User: The target is a bacterial SpoU-type tRNA/rRNA methyltransferase domain protein: MRVKKITELNRLSVEEFKSEPKTPLIIVLDNVRSLNNIGSVFRTSDAFLVEAVYLCGITATPPNVEIHKTALGAENSVAWAYYSDTDQAVEELKKNGYTLCAVEQAQNSIMLDELQLDSTKKYAVILGNEVKGVQQDVVSRCDCCVEIPQYGTKHSLNVSVAAGMVIWEFSKQLK

The starting antibody Fv is: VH: QVQLVQSGAELKKPGSSVKVSCKASGYDFTYYFMNWVKQAPGQGLEWIGRILPYADSTHYNQDFKDKATLTVDKSTNTAYMELSSLRSEDTAVYYCAREYDESLLDWGQGTLVTVSS VL: DIQMTQSPSTLSASVGDRVTITCKASENIDNYLSWYQQKPGKAPKLLIYGASNLQTGVPSRFSGSGSGTDFTLTISSLQPDDFATYYCGQIAVDPITFGQGTKVEVK

Backbone model:
Amino acid sequence: MRVKKITELNRLSVEEFKSEPKTPLIIVLDNVRSLNNIGSVFRTSDAFLVEAVYLCGITATPPNVEIHKTALGAENSVAWAYYSDTDQAVEELKKNGYTLCAVEQAQNSIMLDELQLDSTKKYAVILGNEVKGVQQDVVSRCDCCVEIPQYGTKHSLNVSVAAGMVIWEFSKQLK
Amino acid sequence: QVQLVQSGAELKKPGSSVKVSCKASGYDFTYYFMNWVKQAPGQGLEWIGRILPYADSTHYNQDFKDKATLTVDKSTNTAYMELSSLRSEDTAVYYCAREYDESLLDWGQGTLVTVSS
Amino acid sequence: DIQMTQSPSTLSASVGDRVTITCKASENIDNYLSWYQQKPGKAPKLLIYGASNLQTGVPSRFSGSGSGTDFTLTISSLQPDDFATYYCGQIAVDPITFGQGTKVEVK
Repeated sequence: MRVKKITELNRLSVEEFKSEPKTPLIIVLDNVRSLNNIGSVFRTSDAFLVEAVYLCGITATPPNVEIHKTALGAENSVAWAYYSDTDQAVEELKKNGYTLCAVEQAQNSIMLDELQLDSTKKYAVILGNEVKGVQQDVVSRCDCCVEIPQYGTKHSLNVSVAAGMVIWEFSKQLK
Repeated sequence: QVQLVQSGAELKKPGSSVKVSCKASGYDFTYYFMNWVKQAPGQGLEWIGRILPYADSTHYNQDFKDKATLTVDKSTNTAYMELSSLRSEDTAVYYCAREYDESLLDWGQGTLVTVSS
Repeated sequence: DIQMTQSPSTLSASVGDRVTITCKASENIDNYLSWYQQKPGKAPKLLIYGASNLQTGVPSRFSGSGSGTDFTLTISSLQPDDFATYYCGQIAVDPITFGQGTKVEVK
């Protein structure tokens, strides 16, 4: 086995990315505080051709040097929009026919490893504040709650790590 | 160099209003939250609210939602805070502070607002 | 709202002393805590962000530690320039809240 050279990877340019058909998936950041987490979500969203990232409430926007440190320019390829309140983003997504999934540890959640998506639908996934999680009234307006099974000593995953797991699984099923 | 330069001290009568300015330079004003903080004489710090110039989006401390109004003028890179129906307990130094790197990094020099009859 | 409680309210110390100030949050705030220094007639100055990260230009005698609800600011060897009031502040969730302050004064 040989590690590929950078020249063998055939990555898209920013302009090619913008015209490339996207995974029918939007990532909503509900009051995410950490600039590093925001940038990491952009980088993952670029990798899997996510349609857009919605930045809600206290969530900072590009351009930002600290976001760039983890996004590495992905904030310039992936489409994004800002909403003053997460409820505004939720209303627009419902109006446009997206199925909404909150990523939380909630009653009647669907475990990520048991989740079966409908490939004819388009989805929005909501990730929450590092401390408070996804706002309860936002969770209540979602069509489902997706939970990542955990067995260790910590009560939760880093939000960008959780985003990575969810983006991978949705991208895989929505091909 | 980031600089936040606030307007000068104000002496006001009860019931009037005041508009404090905060002129920003040395960074892209549009994309960073500008926060406002109150410090009454001899007291600690109390957050009033923030505004994102990009979207004119405001978030207020509930205690100030009927007292303070935050606006921006992007053409002059200036943030404003208006205090209405002034009372003696509004006497304080008011700071603008730029939110950066998950903290309030850059602060204006403060504006003393004195409300007395 | 998340209440931030500092201890002590006032601390008398001499140059060269090790100074420790504590800050307790009423709820978990992970590491979204900052420490500010304020001298009379001046704006607060950021010292520590993210509980433990030293802001550029701040002397290395300042350090921060803690996560969750219990946080500490330490000055390893107090200097004359360090006599001031210190505030902790959380930015994890709205409203942003600050501790009541700790005045460090000459003994």

Where does the antibody sit?

Reply: It covers mostly loops, around target R33, I58 to P63 and N129 to K132, plus strand residues W80 and Y82. HC and LC mark the antibody's heavy and light chains, each numbered sequentially. The structures and outcomes here are all computer predictions, with binding judged from a modelled interface rather than measured.

User: What does the first step, HC L52H/LC Y32K, do?

Reply: It is predicted to bind far more weakly than the start. HC L52, in CDR-H2, originally rests on target Y82. LC Y32, in CDR-L1, lies against target R33, S34, E130 and V131 and hydrogen-bonds to E130. The variant has no reliable placement, and this step cannot separate the two mutations.

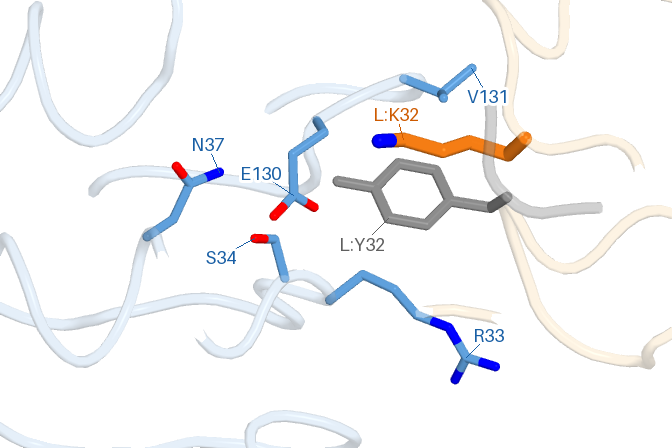
LC Y32K near target R33, S34, N37, E130 and V131, with the old side chain gray, the new one orange and target residues blue. In every panel, a dashed line is a polar contact in that particular model; the text follows the consensus of the predictions, so the two can differ.

User: And LC Y32K alone?

Reply: Predicted affinity is again far lower, with no dependable pose, so this mutation suffices for the loss. Lysine probably fails to replace the ring's broad surface, and it brings positive charge near target R33. The start remains the current lead.

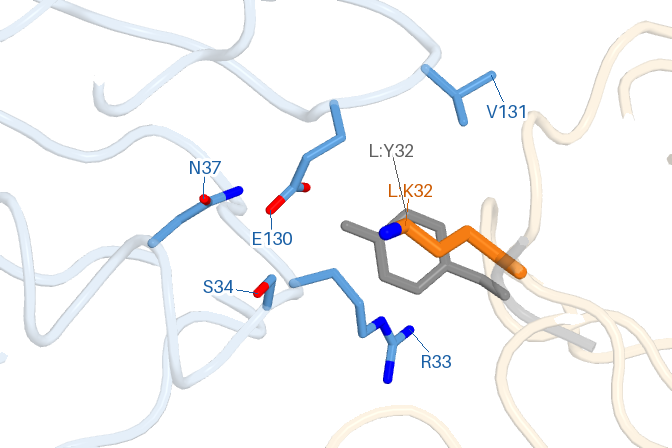
LC Y32K with target R33, S34, N37, E130 and V131.

User: What about HC S57F?

Reply: It underperforms badly in silico. This CDR-H2 serine hydrogen-bonds to target Y82 and S84. Phenylalanine touches both, plus target G57, but forms neither bond, and HC H59 loses its bond to the target S84 backbone. Despite new contacts at target P62 and E66, the ring seems too bulky here.

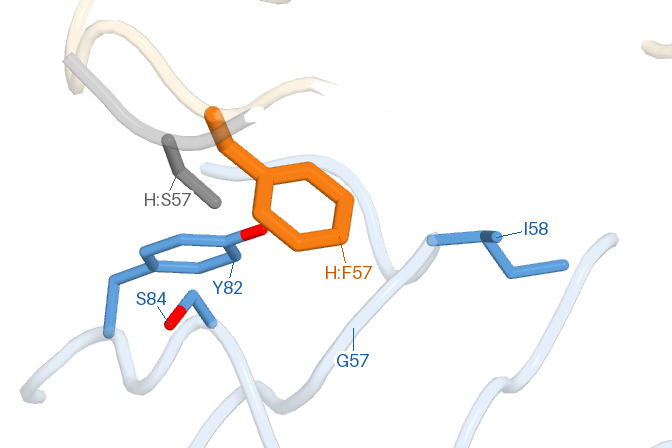
HC S57F beside target G57, I58, Y82 and S84.

User: How does HC Y32G/LC A92G fare?

Reply: Predicted affinity is about unchanged, so the current lead stays. HC Y32, in CDR-H1, only grazes target P63 to V65, leaving glycine little to lose. In CDR-L3, LC G92 keeps the backbone hydrogen bond to target N129 but lets go of V131. LC D30 also leaves that valine, while LC V93 picks it up, perhaps compensating.

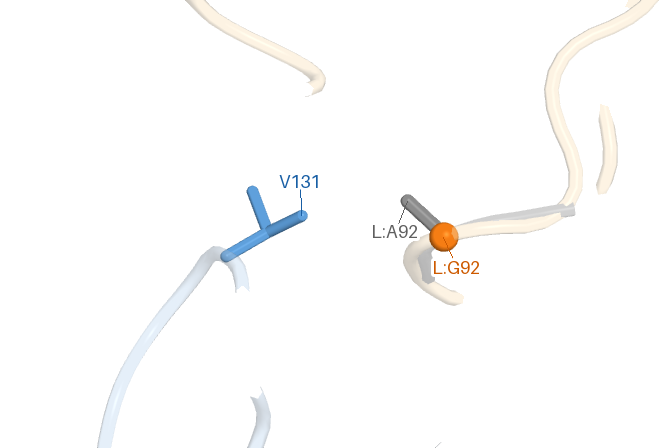
LC A92G next to target V131.

User: And HC S57I/LC I91V?

Reply: The modelled interaction gets much weaker, and the pair is dropped. LC I91, in CDR-L3, normally leans on target R33 and bonds to it through the backbone. No trustworthy pose emerges. Isoleucine may crowd HC 57, or valine may cover the arginine less well, but neither effect is isolated.

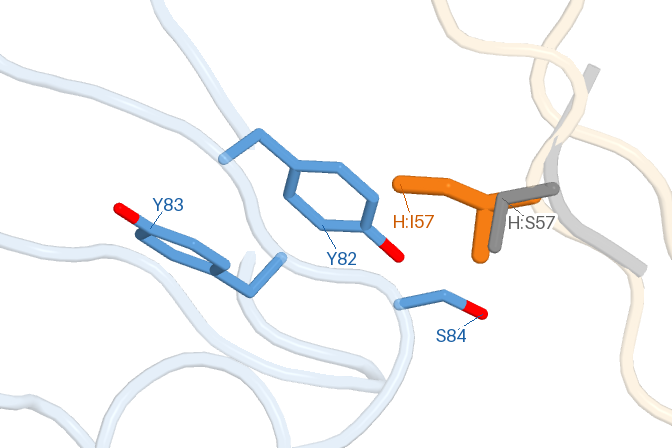
HC S57I, laid onto the earlier design's pose, near target Y82, Y83 and S84.

User: What happens with HC Y31F?

Reply: It performs about the same in silico and is not kept. Either ring at this CDR-H1 position rests on target P63, so the hydroxyl appears dispensable.

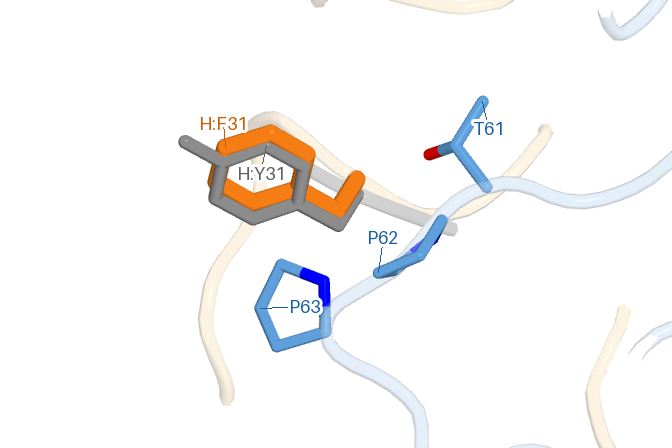
HC Y31F by target T61, P62 and P63.

User: What about HC L52F?

Reply: This one is predicted to bind more tightly and becomes the current lead. Leucine touches target Y82, whereas phenylalanine spans Y82 and T61. The broader nonpolar surface plausibly fills that space better, even though HC S57 loses its hold on target Y82 and its hydrogen bond to S84.

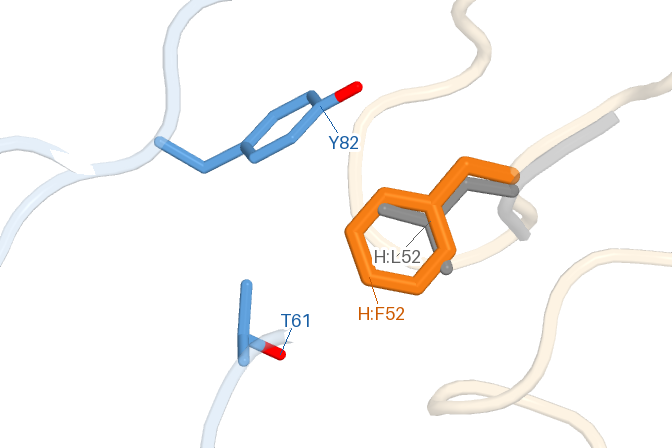
HC L52F with target T61 and Y82.

User: On that background, what does HC S57A/LC D30N do?

Reply: The modelled interaction gets stronger, and both mutations join the current lead. HC S57 now touches just target S84, while alanine fits against both Y82 and S84. In CDR-L1, LC N30 keeps the aspartate's contact with target V131 and adds a hydrogen bond to the E130 backbone. Removing a negative charge near that glutamate may help too, but neither mutation can claim the gain alone.

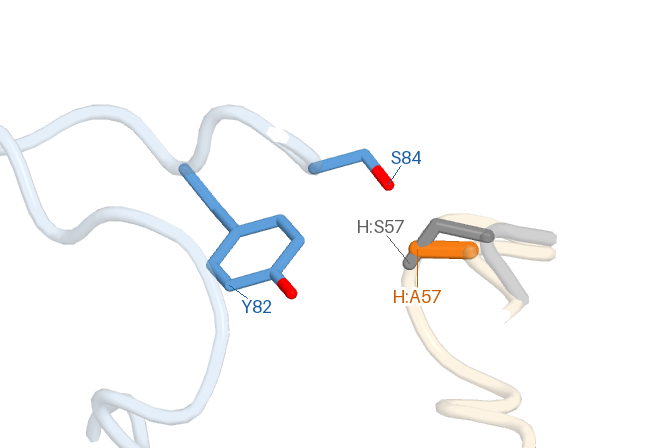
HC S57A beside target Y82 and S84.

User: And HC Y54D?

Reply: Predicted affinity is lower, so tyrosine stays. Its ring, in CDR-H2, lies against target W80 and Y82, while aspartate makes no lasting contact. A short, charged side chain is probably a poor partner for this aromatic patch.

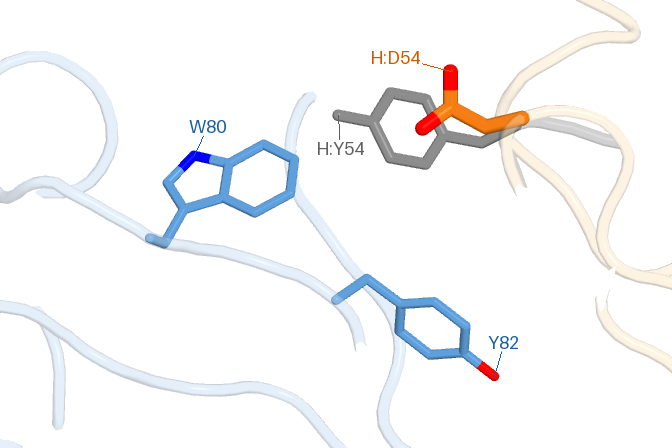
HC Y54D near target W80 and Y82.

User: How about LC A92D?

Reply: It is predicted to bind much more weakly and is discarded. Alanine sits against target V131, with its backbone bonded to N129. The variant has no credible pose to inspect, but pressing a carboxylate against a nonpolar valine is likely costly.

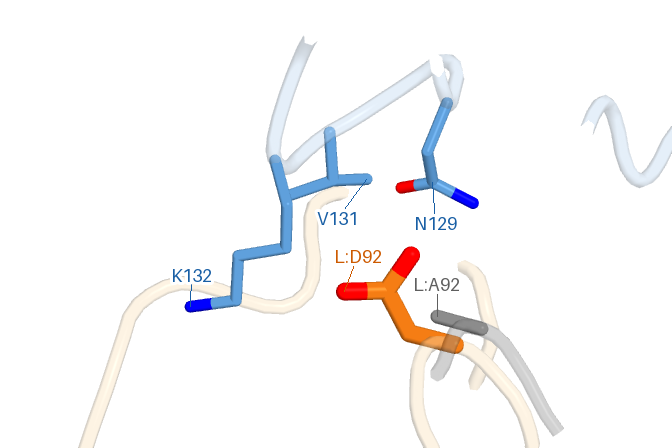
LC A92D among target N129, V131 and K132.

User: What does LC Y32F do?

Reply: The modelled interaction holds roughly steady, and tyrosine is retained. In the current lead it no longer hydrogen-bonds to target E130, and either ring covers R33, E130 and V131, though LC A92 slips off V131 in the variant. Set beside the lysine result, this suggests the ring matters more than its hydroxyl.

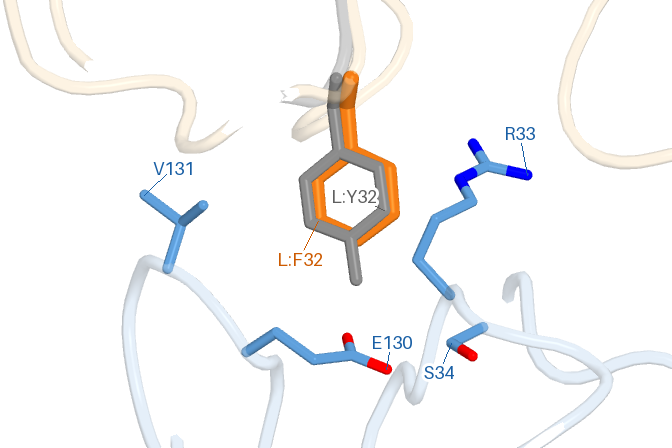
LC Y32F against target R33, S34, E130 and V131.

User: And LC N30M?

Reply: Predicted affinity is similar, so asparagine stays. Methionine trades the hydrogen bond to the target E130 backbone for side-chain packing on E130, and still touches V131. That particular bond therefore looks replaceable.

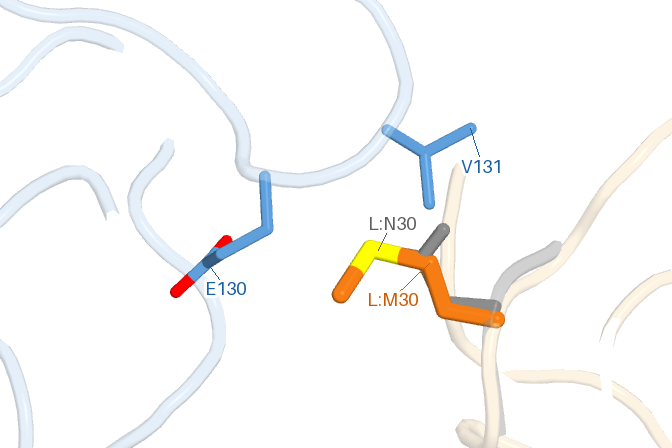
LC N30M next to target E130 and V131.

User: What about LC A92V?

Reply: It outperforms the current lead in silico and replaces it. Valine keeps alanine's contact with target V131 and the backbone bond to N129, and also reaches R33. Elsewhere, HC F33 gains target Y82, while LC N30 and LC Y32 release V131. In CDR-H3, HC Y100 meets target E66, and HC D101 leaves that like-charged residue and makes a backbone bond to R33. The gain may reflect both snugger nonpolar packing and this rearrangement.

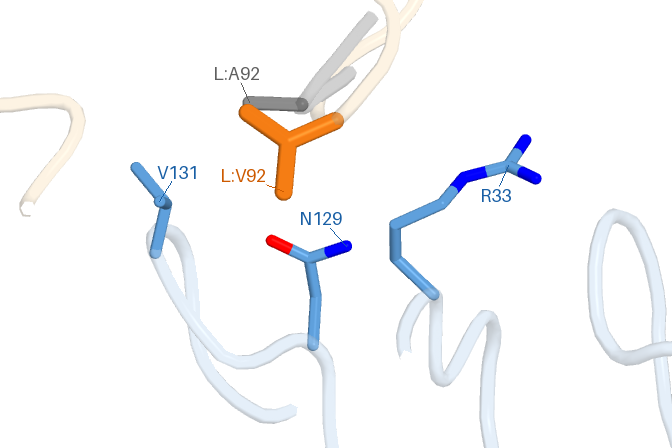
LC A92V with target R33, N129 and V131.

User: How does HC F33W fare?

Reply: It underperforms in silico, so phenylalanine stays. In CDR-H1, that ring bridges target I58 and Y82. Tryptophan keeps I58 and hydrogen-bonds to its backbone, and HC H59 also reaches I58, but HC 33 no longer touches Y82. The larger ring may fit less well despite the extra bond.

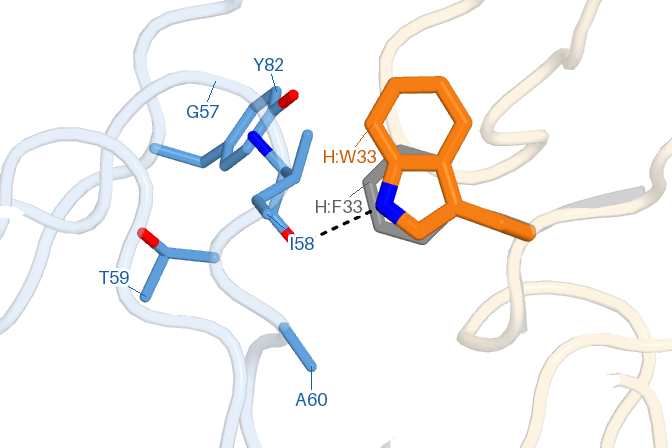
HC F33W near target G57, I58, T59, A60 and Y82.

User: Which design is best overall?

Reply: The one carrying HC L52F/S57A and LC D30N/A92V, whose predicted affinity is far higher than the start's: VH: QVQLVQSGAELKKPGSSVKVSCKASGYDFTYYFMNWVKQAPGQGLEWIGRIFPYADATHYNQDFKDKATLTVDKSTNTAYMELSSLRSEDTAVYYCAREYDESLLDWGQGTLVTVSS VL: DIQMTQSPSTLSASVGDRVTITCKASENINNYLSWYQQKPGKAPKLLIYGASNLQTGVPSRFSGSGSGTDFTLTISSLQPDDFATYYCGQIVVDPITFGQGTKVEVK

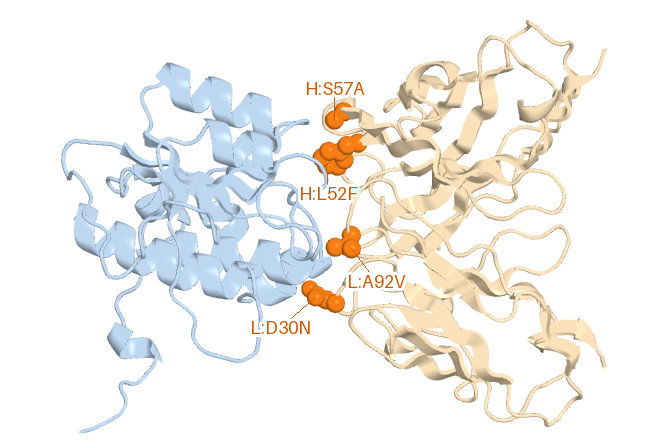
The whole final complex, with the target pale blue, the antibody pale orange and side chains that differ from the start as orange spheres.

User: What does this target want from a binder?

Reply: The predictions favor two well-packed patches. Around target I58, T61, W80 and Y82, they favor phenylalanine at HC 33 and HC 52, an aromatic ring at HC 54, and a small residue at HC 57.

Around target R33 and N129 to V131, they favor an aromatic ring at LC 32 and a compact nonpolar side chain, valine among those tried, at LC 92. The backbones of LC 91 and LC 92 supply hydrogen bonds. Salt bridges from HC E99 to target R33 and from LC E27 to target K132 appear in both the starting and final designs, though no step tests them. LC 30 accepts asparagine or methionine, and HC 31 tyrosine or phenylalanine.

The predictions argue against lysine at LC 32, aspartate at LC 92 or HC 54, bulk at HC 57, and tryptophan at HC 33.